Designing a minibinder for small ribosomal subunit protein uS19

Target, uS19: MSRSVWKGPFVDAYVLKKAAAVRESGRNEVIKIWSRRSTILPQFVGLTFGVYNGQKHIPVNVTEDMIGQKFGEYSPTRTYYGHAADKKAKRK

Starting binder: PDEEVRRLLKEAIEVIERALRGEKDLKREAMRIYNILSDNFDEKEYPKAYMLLMLFAAYITTLAQKPKNEERIFERLREVKEEIEEYLQ

Structure prediction before any mutation:
């Protein structure tokens, strides 16, 4: 029972597979995910995801400023509208 | 394709053109267009139109976040507009 050892950000495996496939294709595709808890990784920058919010997939284009946050932060339900994402500092 | 789907795609072209001319605050309108599609049609019925409107809404939303490289987003929007135009032929 060694599941307390954390070795990196959580990302569901299917998210990694879908992202890799779209990058290899080079096509402008939407990656549909239900994994609101997955971490936005640097290799996702420039890709477009459809992130499920309990009703539909919300379109999200990943930028550098989003790295390290969760996909769910960009796919709000009606009750979590406007949470922490507004705290992002204006850069430089 | 369905007349309602064609109308949504034409509205998206108009929103893209407004964004390319520098109009701001288009996120809500872009999301409205996508929401009408997603609320009334199954993706399996119109998979390409669905994808094009999701890309469109994602790119307009990104512009509202004041990205460092706006020109890259404008180029993506021009590409989406061309694909929509081809779809409507």
């Amino acid at each position: 029972m060694s599941r307390s050892v954390w070795k990196g950000p959580f990302v569901d495996a299917y998210v990694l597979k879908k992202a890799a496939a779209v990058r290899e294709s080079g096509r402008n595709e939407v990656i549909k995910i239900w994994s609101r808890r997955s971490t936005i990784l640097p290799q996702f920058v420039g890709l477009t995801f459809g992130v499920y919010n309990g009703q539909k997939h919300i379109p999200v284009n990943v930028t550098e400023d989003m790295i390290g946050q969760k996909f769910g932060e960009y796919s709000p339900t009606r009750t979590y509208y406007g949470h922490a994402a507004d705290k992002k500092a204006k850069r430089k | 394709p369905d007349e309602e789907v064609r109308r949504l795609l034409k509205e998206a072209i108009e929103v893209i053109e407004r964004a390319l001319r520098g109009e701001k605050d288009l996120k809500r309108e872009a999301m409205r267009i996508y929401n009408i599609l997603s609320d009334n049609f199954d993706e399996k019925e119109y998979p390409k139109a669905y994808m094009l409107l999701m890309l469109f809404a994602a790119y307009i939303t990104t512009l509202a976040q004041k990205p460092k490289n706006e020109e890259r987003i404008f180029e993506r929007l021009r590409e989406v507009k061309e694909e929509i135009e081809e779809y409507l032929q």

Every structure and outcome here is computed, not measured.

Problem: Is the binder with N35->E/D39->Y predicted to outperform the parent, meaning the best design so far?

Solution: No, it is predicted to underperform. On the parent's helix 2, N35 hydrogen-bonds to target K56 and D39 forms a salt bridge with it. The new design has no reliable pose. Losing the charge at 39 may hurt, but either substitution could be responsible.

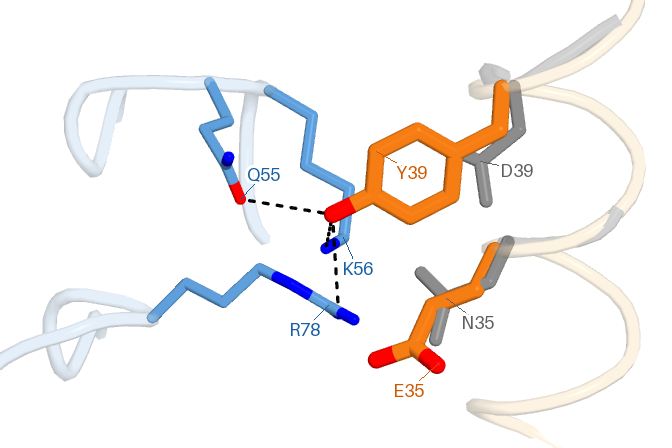
N35->E/D39->Y near target Q55, K56 and R78, with old side chains gray, new ones orange and target residues blue. Each close-up shows one of several predicted models, with close polar atoms joined by dashes; only those that persist from model to model count as bonds in the text.

Problem: How should A57->I/V80->L rank against the parent?

Solution: Far below it in predicted binding. A57 on helix 3 rests against target P59, while V80 on helix 4 has no lasting target contact. The new pose is uncertain. Isoleucine may crowd the proline, though leucine could also disturb the binder's own packing.

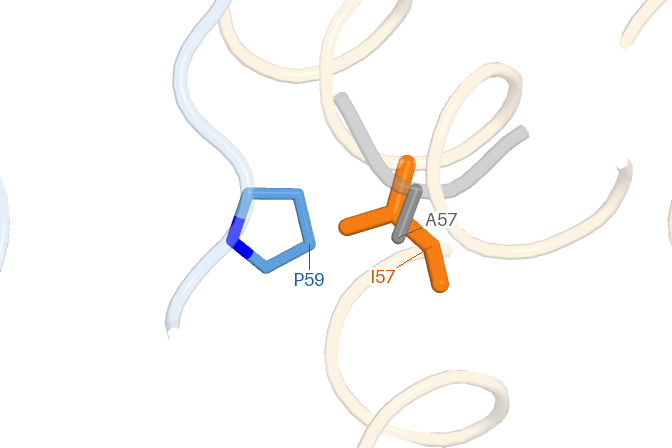
A57->I beside target P59.

Problem: What would you expect from M31->L?

Solution: Expect weaker binding, likely. M31 on helix 2 lies against target P59, and with leucine no dependable pose emerges. Both side chains are hydrophobic, so methionine's flexible, unbranched shape may be what suits this spot.

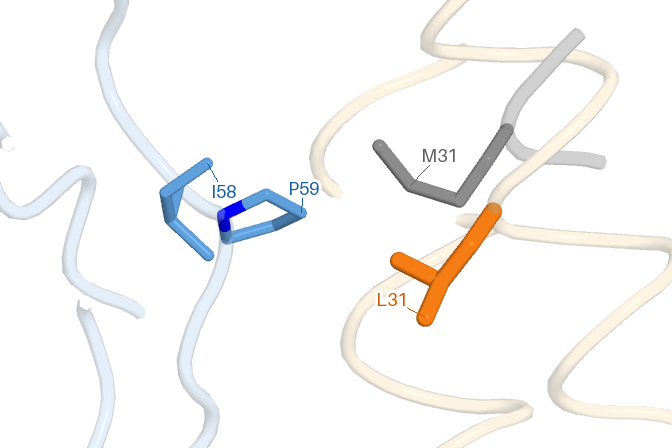
M31->L beside target I58 and P59.

Problem: Is M54->N predicted to outperform the parent?

Solution: No, it is predicted to underperform by a wide margin. M54 on helix 3 packs against target V30. Asparagine is shorter and polar, probably a poor partner for valine, and the binder's placement becomes uncertain.

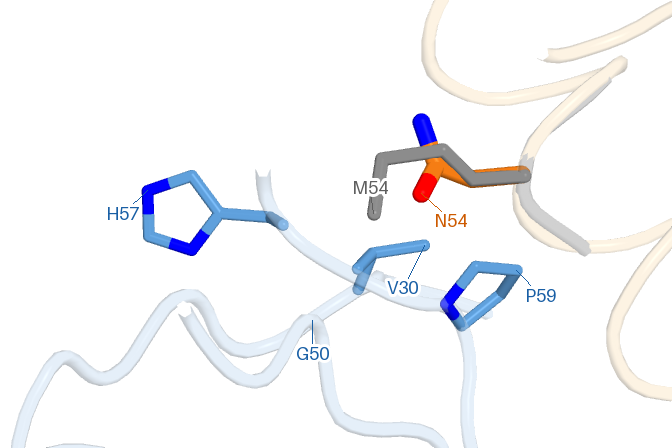
M54->N laid onto the parent's pose, with target V30, H57 and P59.

Problem: How should L55->V/A58->Q/K68->R rank against the parent?

Solution: Far below it in predicted binding. On helix 3, L55 meets target N28, V30 and T48, and A58 sits against target P59, V60 and N61. The binder's loop residue K68 only grazes target E64. No reliable pose remains. Lost reach at 55 and added bulk at 58 are both plausible causes.

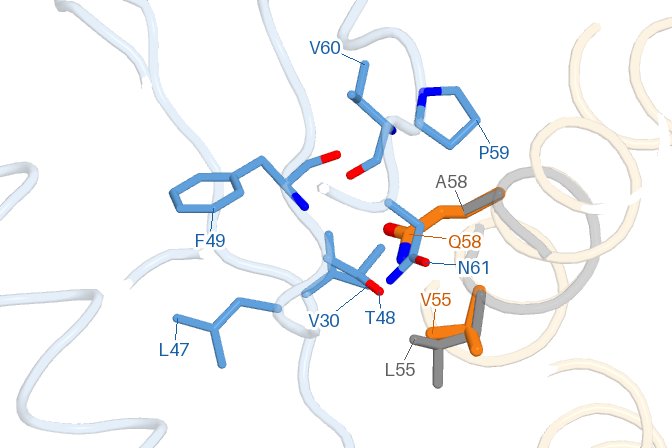
L55->V and A58->Q laid onto the parent's pose, with target V30, T48, P59 and N61.

Problem: What would you expect from Y34->W?

Solution: Expect weaker binding, likely. Y34 on helix 2 hydrogen-bonds to the backbone of target H57 and packs against target P59. Tryptophan leaves the pose in doubt, perhaps because it is larger and lacks tyrosine's hydroxyl.

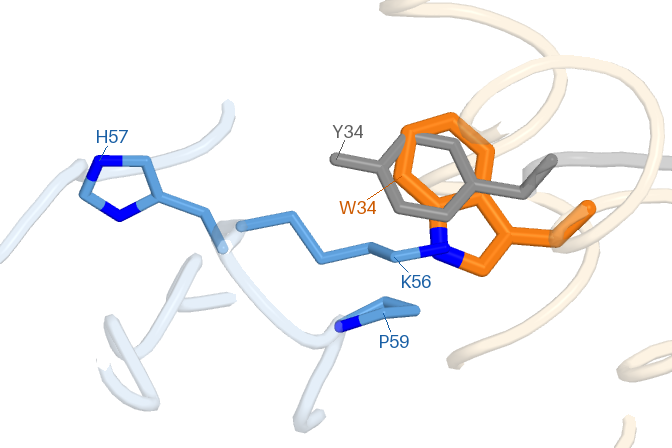
Y34->W beside target K56, H57 and P59.

Problem: Is M54->Y/Q65->L predicted to outperform the parent?

Solution: No, it is predicted to do much worse, with no trustworthy pose. Q65 on helix 3 has no stable target contact here. Suspicion therefore falls on the rigid ring replacing methionine beside target V30, although that substitution is not isolated.

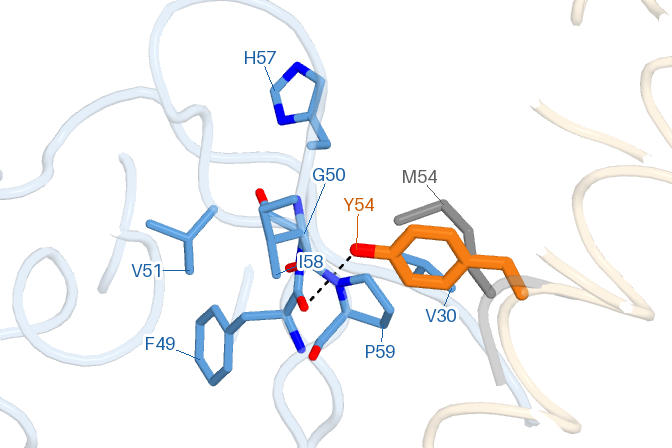
M54->Y near target V30, G50, H57 and P59.

Problem: How should L55->Y rank against the parent?

Solution: Far below it in predicted binding. Leucine fits among target N28, V30 and T48, whereas tyrosine gives no settled pose. A long, flat ring is probably the wrong shape for this space.

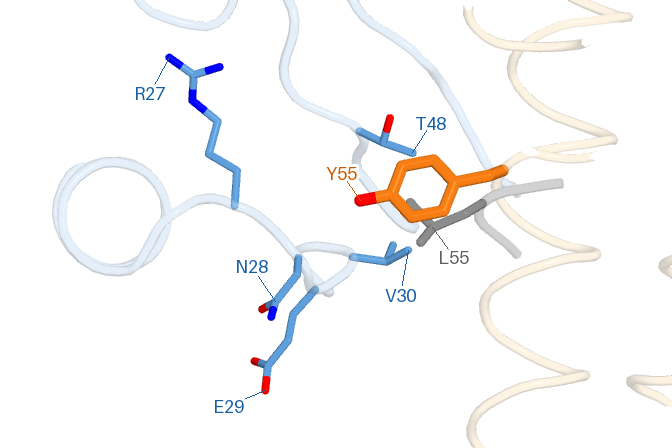
L55->Y beside target N28, V30 and T48.

Problem: What would you expect from A58->G?

Solution: Expect stronger binding, probably. Alanine packs against target P59, V60 and N61, while glycine only brushes P59 and N61. However, binder M51 now reaches target V30, and binder M54 reaches target P59. Removing the methyl group may let helix 3 settle closer to the target strand. This design becomes the parent.

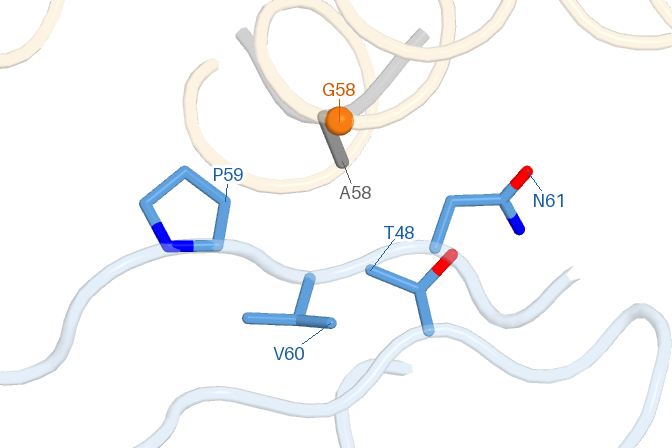
A58->G beside target T48, P59, V60 and N61.

Problem: Is E3->K/M54->F predicted to outperform the parent?

Solution: No, it is predicted to fall far short, and its pose is unreliable. E3 on helix 1 has no steady target contact, whereas M54 now packs against target V30, H57 and P59. Phenylalanine is the likelier culprit: every design replacing M54 has fared badly, suggesting a need for both flexibility and hydrophobicity.

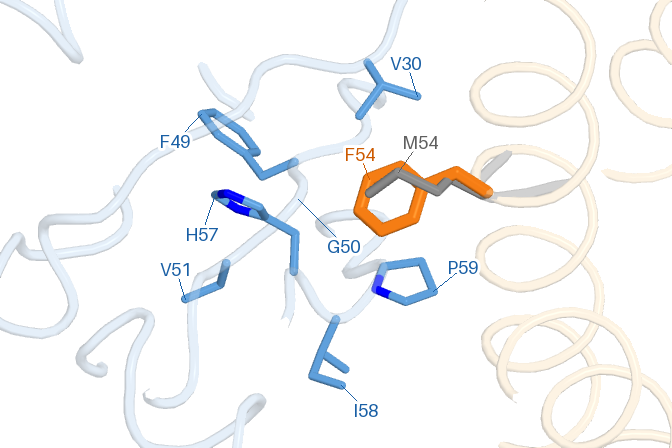
M54->F laid onto the parent's pose, with target V30, H57 and P59.

Problem: How should M51->R/K68->R rank against the parent?

Solution: Above it in predicted binding. On helix 3, methionine's packing against target V30 gives way to an arginine salt bridge with target E29 and a hydrogen bond to the backbone of target N28. R68 lightly touches target E64 and D65, while binder E79 loses its hydrogen bond to target N28. Both arginines face acidic residues, which may explain the gain, though their shares are unknown. Both carry forward.

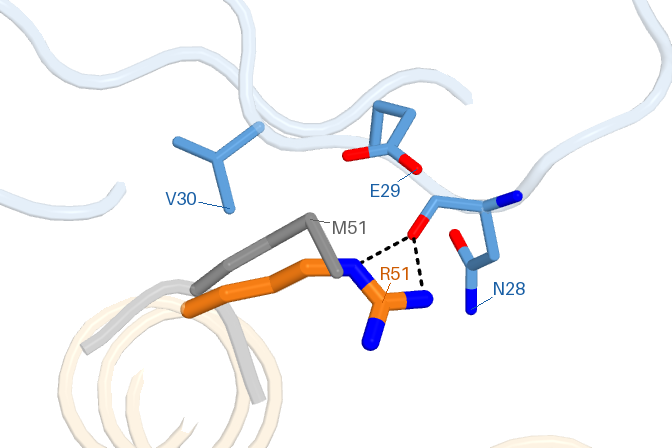
M51->R beside target N28, E29 and V30.

Problem: What would you expect from N35->Q/R51->P?

Solution: Expect much weaker binding, likely. Q35 only skims target K56, losing asparagine's hydrogen bond. P51 gives up arginine's bonds to target N28 and E29 and just grazes target V30. Binder M54 also loses contact with target P59. Proline may distort helix 3, but both substitutions remove polar contacts.

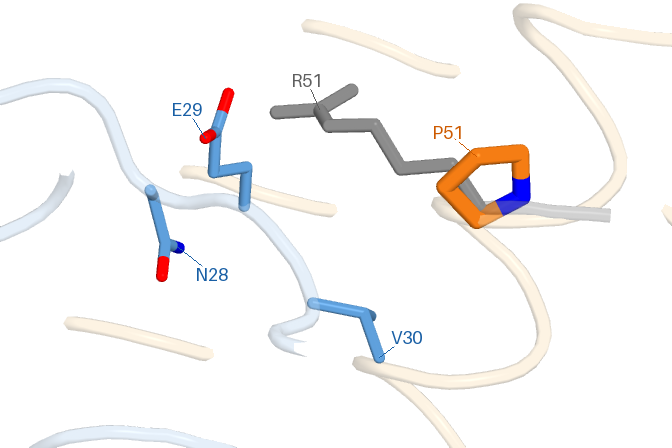
R51->P beside target N28, E29 and V30.

Problem: Is K27->N/Y34->K/G58->T predicted to outperform the parent?

Solution: No, it is predicted to underperform badly, with no dependable pose. K27 on helix 2 has no lasting target contact. Lysine at 34 removes the ring that lies against target P59, and threonine adds bulk at 58, where even alanine does less well than glycine. Either could account for the drop.

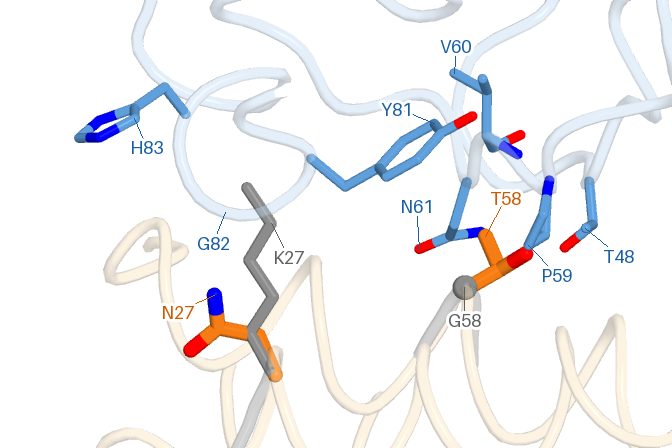
K27->N and G58->T laid onto the parent's pose, with target P59, N61, Y81 and H83.

Problem: How should L55->V alone rank against the parent?

Solution: Far below it in predicted binding. Leucine's contacts with target N28, V30 and T48 give way to an uncertain pose. Valine is shorter and less suited to helices. Together with the tyrosine result, this suggests that position 55 needs leucine's particular size and shape.

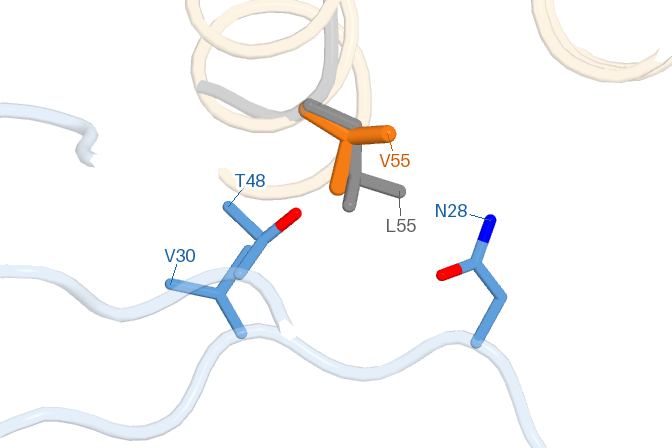
L55->V laid onto the parent's pose, with target N28, V30 and T48.

Problem: What would you expect from S38->N?

Solution: Expect much weaker binding, likely. S38 on helix 2 hydrogen-bonds to target K56. Asparagine can also accept hydrogen bonds, yet yields no reliable pose, so serine's small size may matter as much as its polarity.

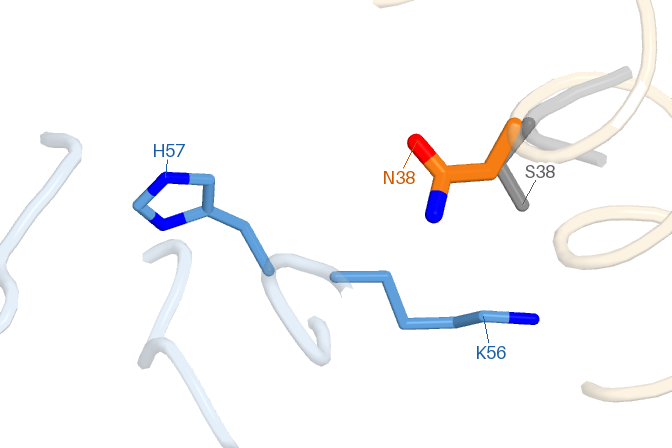
S38->N beside target K56 and H57.

Problem: Is T62->A predicted to outperform the parent?

Solution: Yes, it is predicted to outperform. T62 on helix 3 hydrogen-bonds to the side chain and backbone of target N61 and touches target T63. Alanine keeps only packing against N61, but binder A57, Y59 and P67 gain packing against target P59, N28 and T63, respectively. A smaller, helix-favoring residue may improve the overall fit enough to outweigh the lost bonds. This design becomes the parent.

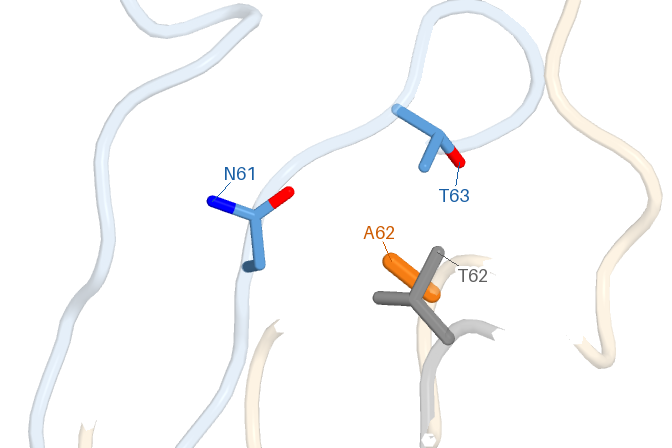
T62->A beside target N61 and T63.

Problem: How should M31->Y/P67->S rank against the parent?

Solution: Far below it in predicted binding. Y31 packs against target Y81 instead of P59. In the binder's loop, serine only brushes target T63 and E64, where proline sat against T63. Binder R76 gains a hydrogen bond to the backbone of target G26, but this apparently cannot offset the lost packing. Either substitution may be to blame.

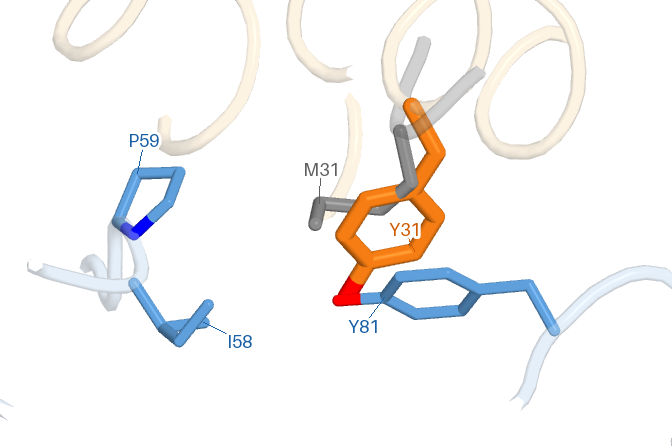
M31->Y near target I58, P59 and Y81.

Problem: What would you expect from Y59->K/Q65->H/E71->A?

Solution: Expect stronger binding, probably. On helix 3, Y59 hydrogen-bonds to target N28 and packs against it and N61. Lysine keeps the N61 packing and hydrogen-bonds to target T48, N61 and the G46 backbone, partners that suit its flexible chain and amino group. Where Q65 makes only glancing contacts, histidine packs against target T63, D65 and M66 and hydrogen-bonds to D65. Position 71 on helix 4 has no steady target contact before or after.

Elsewhere, binder L55 reaches target E29, binder R76 bonds to target G26 and N28, and binder P67 leaves target T63. No single substitution can take the credit, and all three carry forward.

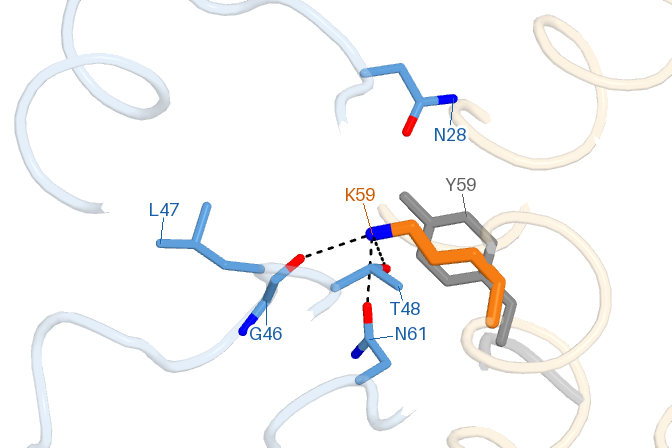
Y59->K beside target N28, G46, T48 and N61.

Problem: Is R68->M predicted to outperform the parent?

Solution: No, they are predicted to perform alike. Both loop residues pack against target E64 and hydrogen-bond to it through their own backbone, so the positive charge seems dispensable here. The parent keeps R68.

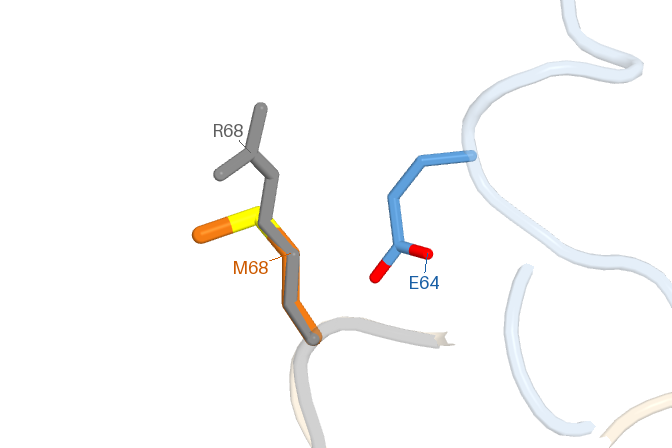
R68->M beside target E64.

The best design overall carries M51->R/A58->G/Y59->K/T62->A/Q65->H/K68->R/E71->A. It is predicted to bind far better than the starting binder, with a confidently modelled interface.

Final binder: PDEEVRRLLKEAIEVIERALRGEKDLKREAMRIYNILSDNFDEKEYPKAYRLLMLFAGKITALAHKPRNEARIFERLREVKEEIEEYLQ

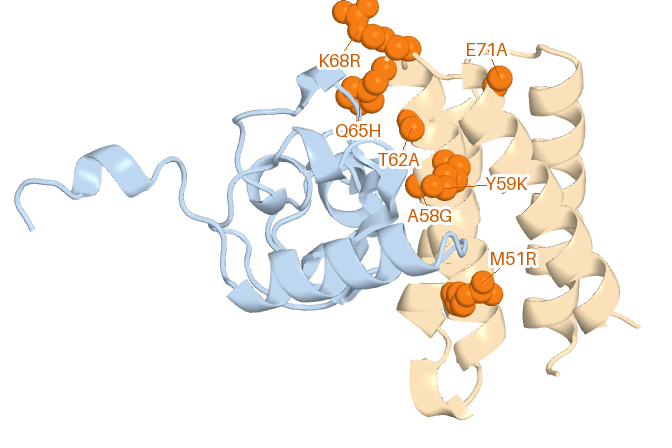
The final complex, with the target pale blue, the binder pale orange and side chains that differ from the start as orange spheres.

The predictions favor a closely fitted hydrophobic center over target V30, T48, H57 and P59, supplied by binder M31, Y34, M54 and L55, with Y34 also bonding to the target backbone. They favor very small residues at binder 58 and 62, facing the target strand around P59 and N61.

Around that center, the favored design meets target K56 with the short polar side chains of N35, S38 and D39, and target K32 with acidic E43. Its long, basic R51 and K59 reach target N28 and E29, and target G46, T48 and N61, respectively. Binder H65 contacts target T63, D65 and M66, and binder R76 holds the target loop at G26 and N28. The support for R51, K59 and H65 comes from combined substitutions, while binder position 68 accepts arginine or methionine.

The predictions argue against reshaping binder positions 31, 34, 38, 54 and 55, even with similar chemistry. Designs with added bulk at 57 or 58, or proline at 51, also fare poorly, though always alongside other substitutions.